The target is a DUF86 domain-containing protein: MFNEVYQYSLETILEHIKVCNKRFSEIKEPSDFIATEYGHILLDAIVTRLQAVGENLKNIFRKHTILEEKYPEIEWNKIIRFRDFISHHYEMLDYEIVFEIGKNHLPKLQTVIEEELKRCSNV

The starting minibinder is: SREEILRDVVAFQNIFWGFDLDVAEVARRAARLARESGGELTPFEALRKAILQLRREWQAAVQ

A model of the two together, with the target as the first chain:
Amino acid sequence: MFNEVYQYSLETILEHIKVCNKRFSEIKEPSDFIATEYGHILLDAIVTRLQAVGENLKNIFRKHTILEEKYPEIEWNKIIRFRDFISHHYEMLDYEIVFEIGKNHLPKLQTVIEEELKRCSNV
Amino acid sequence: SREEILRDVVAFQNIFWGFDLDVAEVARRAARLARESGGELTPFEALRKAILQLRREWQAAVQ
């Protein structure tokens, strides 16, 4: 049913999302990412965590399709494509895309990951 | 290559936002913006500006 690798990957994804949310709390609009040096530092840190989320999801999808089948409302392809894009084209990253991910995509993803973890745990 | 980078950038913008931006149109807009800047915009800055302008125009047309 579930295995330790699957659960570990979900826990890792959730940890990265939570860190992203903390860092996003200081961003009111997309331009905040480039208005100051601190904004740039936050952008880089958020992107690093989002890349890790995408990598963990790619590893899950390599072995299992459960998430895609159970939660078709999540735009899984966008998440994987984002990770692939930044691994080759980091300098070309659109900070408005990063803001949109944090505002409108991460909350939905977090809910799904938390729901799956409940099914994996004794709680 | 520069052409592969441009295609990948435009393809990702289209996938993420649900657009159908034309690569050739983005390239022409970027070239125009670079020329109008008198060399003050780097090729990357001109490309970013072109994508932003075309994205806004596309969003306005869809609305």

Every structure described here is a computed model, and every effect on binding comes from a calculated interface score rather than an experiment.

Round 1 makes two edits to the binder, D to L at position 8 and F to L at position 16. The variant is a poorer predicted binder than the start. Both positions lie in helix 1, but neither design can be placed reliably on the target, so contacts cannot explain the difference.

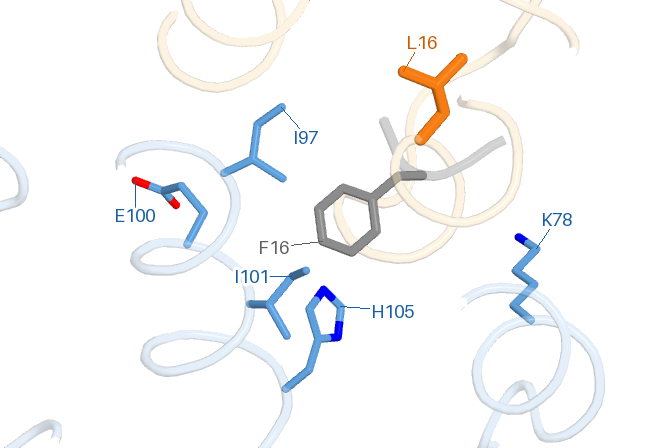
F to L at position 16 is shown near target K78, I97, E100 and I101, with the old side chain gray, the new one orange and target residues blue. Each close-up shows one of several predicted models, with close polar atoms joined by dashes; only those that persist from model to model count as bonds in the text.

Round 2 changes F to V at position 12, in helix 1, and R to M at position 55, in helix 3. The pair is inferior by the score, and the start is retained. The binding geometry remains uncertain, and the two effects cannot be separated.

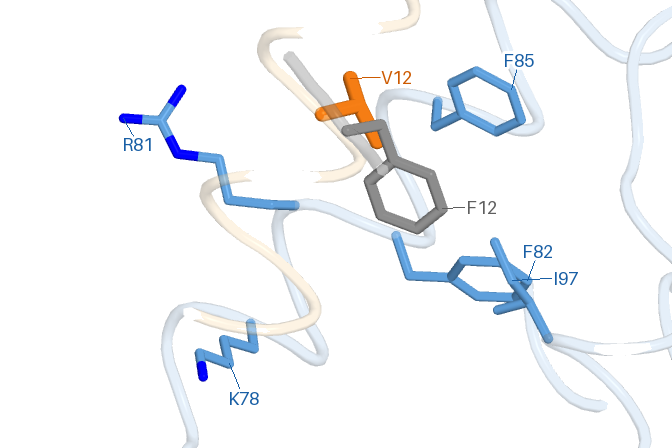
F to V at position 12, with target R81, F82, F85 and I97.

Round 3 tries F to V at position 16 alone, which is predicted to be damaging. No dependable contacts are available, but the result suggests that a small, branched side chain is a poor substitute for the aromatic ring.

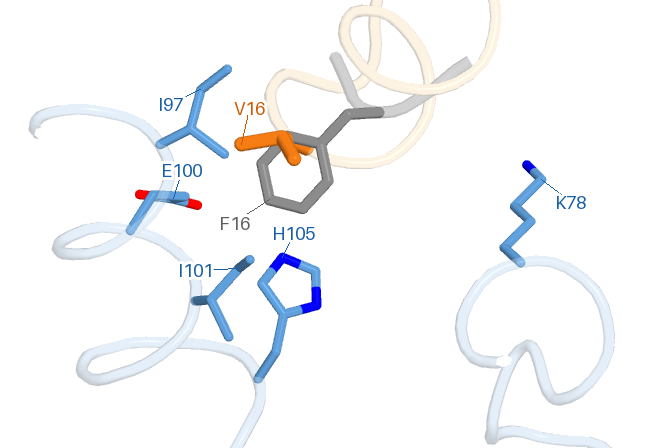
F to V at position 16, with target K78, I97, E100 and I101.

Round 4 combines I to E at position 15 with L to R at position 52. The modelled interface improves, and this becomes the best design so far. The binder now has a well-defined placement. In helix 1, its E15 forms a salt bridge with target R81. In helix 3, its R52 lies against target Y95 and E96, hydrogen bonding to the first and forming a salt bridge with the second. Each edit replaces a hydrocarbon side chain with a charge opposite to one on the target, which plausibly helps orient the binder, though neither can be credited alone.

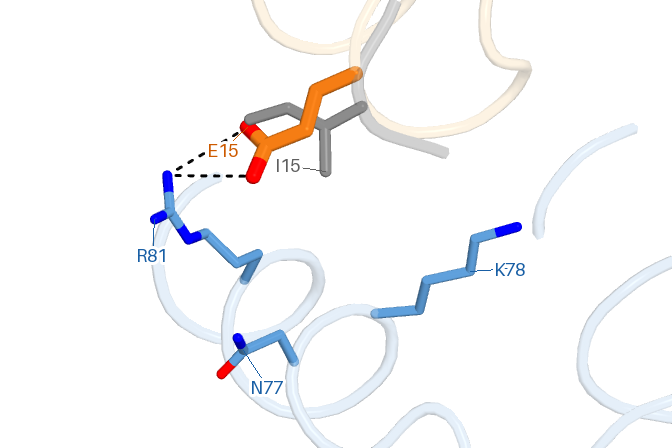
I to E at position 15, with target N77, K78 and R81.

Round 5 changes W to F at position 17, and the modelled interface deteriorates. The tryptophan, in helix 1, rests against target E96, I97 and E100; with phenylalanine, the binder's placement becomes uncertain. The smaller ring probably covers too little of this helical surface.

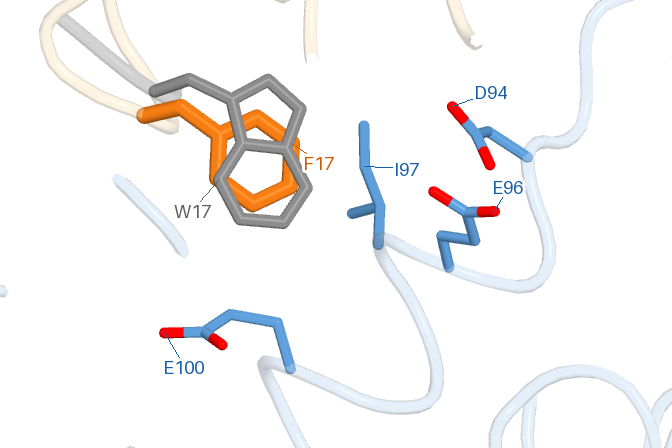
W to F at position 17, with target D94, E96, I97 and E100.

Round 6 pairs F to T at position 16 with R to Y at position 52. The result is a much poorer predicted binder, with no reliable docking geometry. Binder F16 had nestled among target K78, I97, E100 and I101, with a backbone hydrogen bond to K78. Threonine offers less nonpolar surface, and tyrosine cannot reproduce the salt bridge to target E96, so either edit could be responsible.

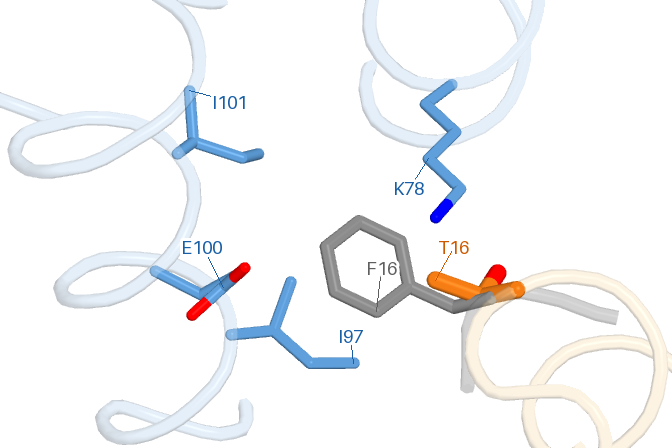
F to T at position 16, with the variant laid onto the earlier design's pose beside target K78, I97, E100 and I101.

Round 7 makes the edits F to V at position 12 and Q to I at position 13. Together they are predicted to be severely damaging. Beforehand, binder F12 packs against target R81, F82, F85 and I97, while Q13, next along helix 1, hydrogen bonds to target D94. The variant cannot be positioned with confidence, perhaps because valine underfills a largely hydrophobic patch and the isoleucine side chain cannot donate a hydrogen bond.

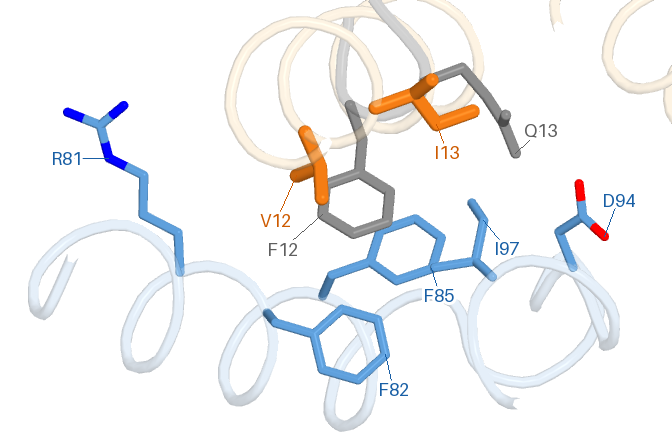
F to V at position 12 and Q to I at position 13, with target R81, F82, F85, D94 and I97.

Round 8 changes V to T at position 9, in helix 1. The modelled interface improves greatly, and the edit is carried forward. Valine touched target F85 and M92; threonine keeps only F85, while binder I5 now reaches M92. Threonine has nearly the shape of valine, with a hydroxyl replacing a methyl, and may let the helix settle differently. These modest contact changes do not fully explain so large a gain.

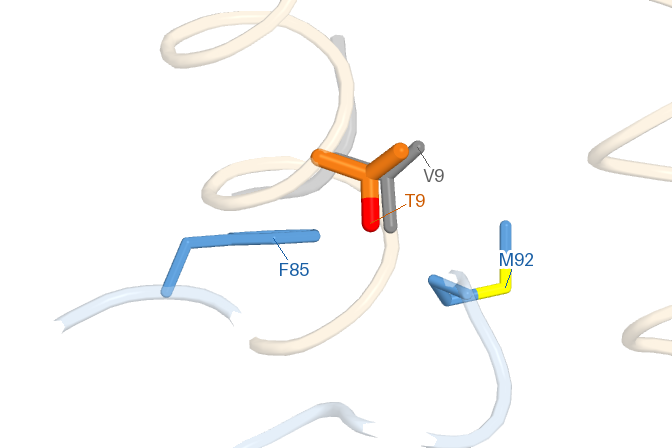
V to T at position 9, with target F85 and M92.

Round 9 tries Q to R at position 13, giving a design far inferior by the score. Glutamine's hydrogen bond to target D94 gives way to a salt bridge, and the arginine also hydrogen bonds to the backbone of target M92. However, binder R55 loses its own salt bridge to D94. The two arginines may compete for one carboxylate, so an attractive new contact need not be a net gain.

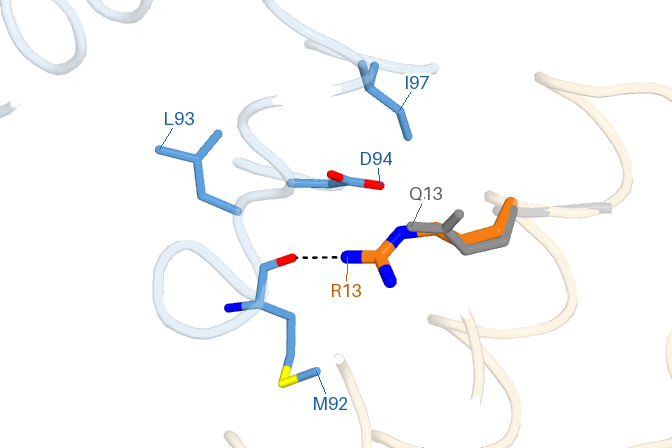
Q to R at position 13, with target M92, L93, D94 and I97.

Round 10 edits helix 3, changing F to N at position 44 and R to L at position 48. The combination is predicted to be advantageous, and both edits are kept. Phenylalanine touched target E91 and M92, whereas asparagine touches only M92. At position 48, leucine gives up arginine's hydrogen bond to the target E91 backbone, stays against M92 and adds contact with D94. Binder R55 loses its salt bridge to D94. Smaller side chains may fit this target loop better, although their separate contributions are unknown.

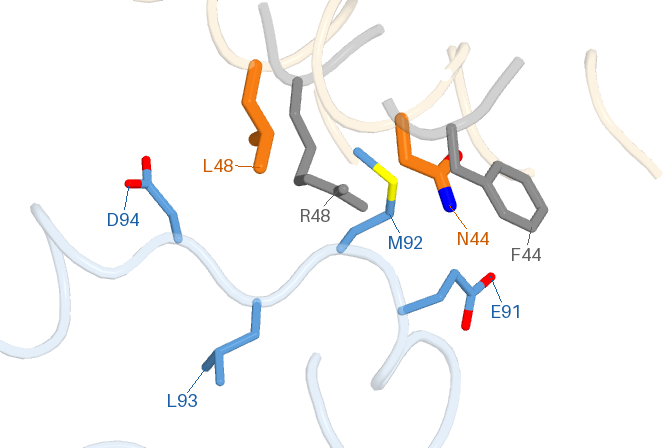
F to N at position 44 and R to L at position 48, with target E91, M92, L93 and D94.

Round 11 changes F to I at position 19. This better predicted binder becomes the best design so far. The position lies in a binder loop, where neither side chain makes lasting contact with the target. Elsewhere, binder R52 loses its salt bridge to target E96. The contacts do not account for the gain, which may arise indirectly through the loop's conformation.

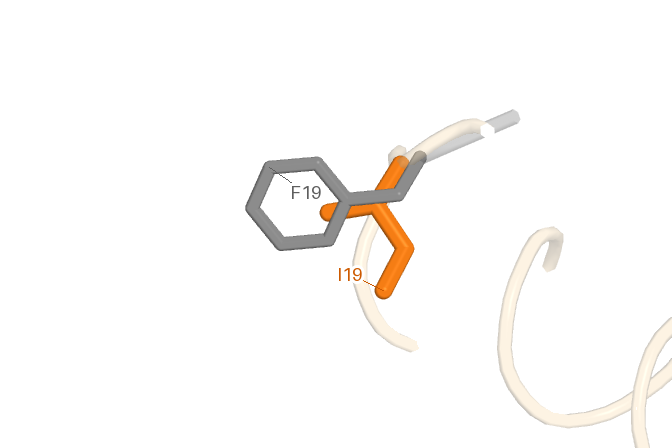
F to I at position 19, with no target residue near enough to draw.

Round 12 combines I to F at position 5 with F to K at position 16. The modelled interface deteriorates sharply, and the binder's placement is no longer clear. Its I5, in helix 1, had rested on target M92, where a ring may be too bulky. Lysine at position 16 would bring a charge beside target I97 and I101, and close to the like-charged K78. Either edit could contribute.

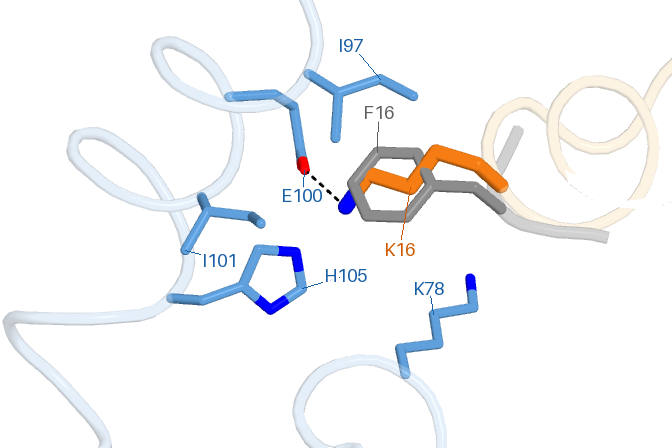
F to K at position 16, with target K78, I97, E100 and I101.

Round 13 changes W to R at position 17 and R to K at position 56, yielding a poorer predicted binder. R17 forms salt bridges with target D94 and E96 and still touches I97, but lacks tryptophan's packing against E96 and E100. In helix 3, binder R56 had paired with target E96, whereas the shorter lysine finds no stable partner. The new charge pairs apparently do not repay these losses.

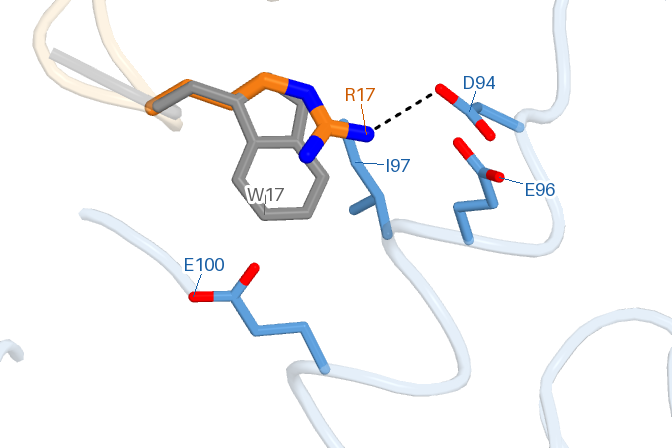
W to R at position 17, with target D94, E96, I97 and E100.

Round 14 pairs Q to H at position 13 with R to D at position 56. By the score, the variant is inferior. Histidine lies against target D94 and I97 without glutamine's hydrogen bond, and aspartate loses the salt bridge to target E96, which it may repel. Binder R52 regains its bridge to E96 but stops packing against target Y95, and binder W17 slips off E96. Lost polar partners at either edited position could explain the decline.

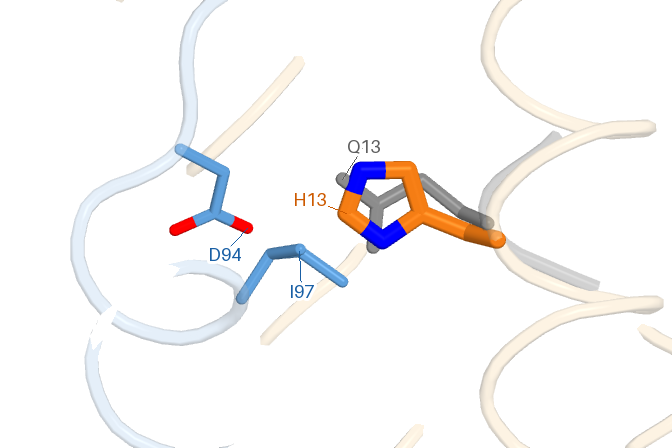
Q to H at position 13, with target D94 and I97.

Round 15 makes the edits D to N at position 8 and L to Y at position 48, which are predicted to be strongly damaging. Asparagine preserves aspartate's packing and hydrogen bond with target H89. Tyrosine keeps leucine's contacts, adding target L93 and a hydrogen bond to the M92 backbone, while binder N44 gains one to the target E91 backbone. Meanwhile, binder R52 switches its salt bridge from target D94 to E96 and loses its packing against Y95. The large ring may disturb its neighbours, but the lost charge at position 8 could also matter.

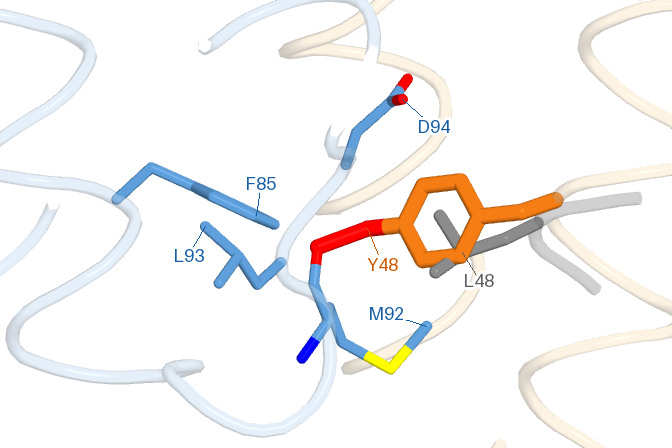
L to Y at position 48, with target F85, M92, L93 and D94.

Round 16 changes T to W at position 9 and F to H at position 16. A far poorer predicted binder results. Tryptophan touches target M92 as well as F85, but binder D8 lets go of target H89, which binder I5 now contacts, and binder N44 leaves M92. Histidine retains target I97, I101 and the backbone hydrogen bond to K78, while exchanging packing against K78 and E100 for a hydrogen bond to E100. Crowding at position 9 and added polarity at position 16 are both plausible causes.

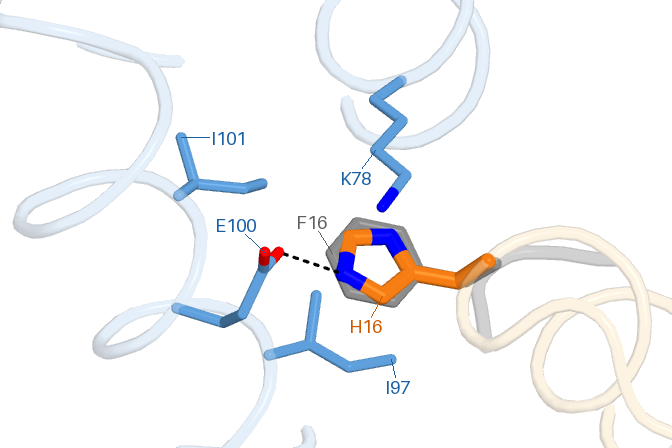
F to H at position 16, with target K78, I97, E100 and I101.

The best design overall is that of round 11, which is far superior to the start by the score. It carries T9, E15, I19, N44, L48 and R52, and its sequence is: SREEILRDTVAFQNEFWGIDLDVAEVARRAARLARESGGELTPNEALLKAIRQLRREWQAAVQ

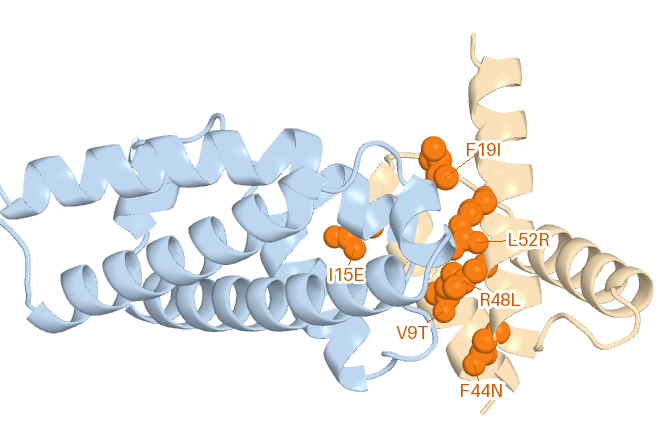
The whole final complex, with the target pale blue, the binder pale orange and side chains that differ from the start as orange spheres.

Against this target, the predictions favor an aromatic core on binder helix 1: F12 against target R81, F82, F85 and I97, F16 against K78, I97, E100 and I101, and W17 across E96, I97 and E100. Around that core they favor a small threonine at position 9 beside target F85, hydrogen bonds from D8 to target H89 and from Q13 to target D94, and an acidic E15 opposite target R81. On helix 3, the preferred arrangement sets N44, L47 and L48 against target M92, which binder I5 also touches, while R52, R55 and R56 supply positive charge for target D94 and E96. Away from the interface, isoleucine is preferred to phenylalanine at position 19.

Single edits argue against shrinking the aromatic side chains at positions 16 and 17 or placing arginine at position 13. With less certainty, paired edits argue against valine at position 12, polar side chains at position 16, bulky rings at positions 5, 9 and 48, and removing the arginines that face the target's acidic residues.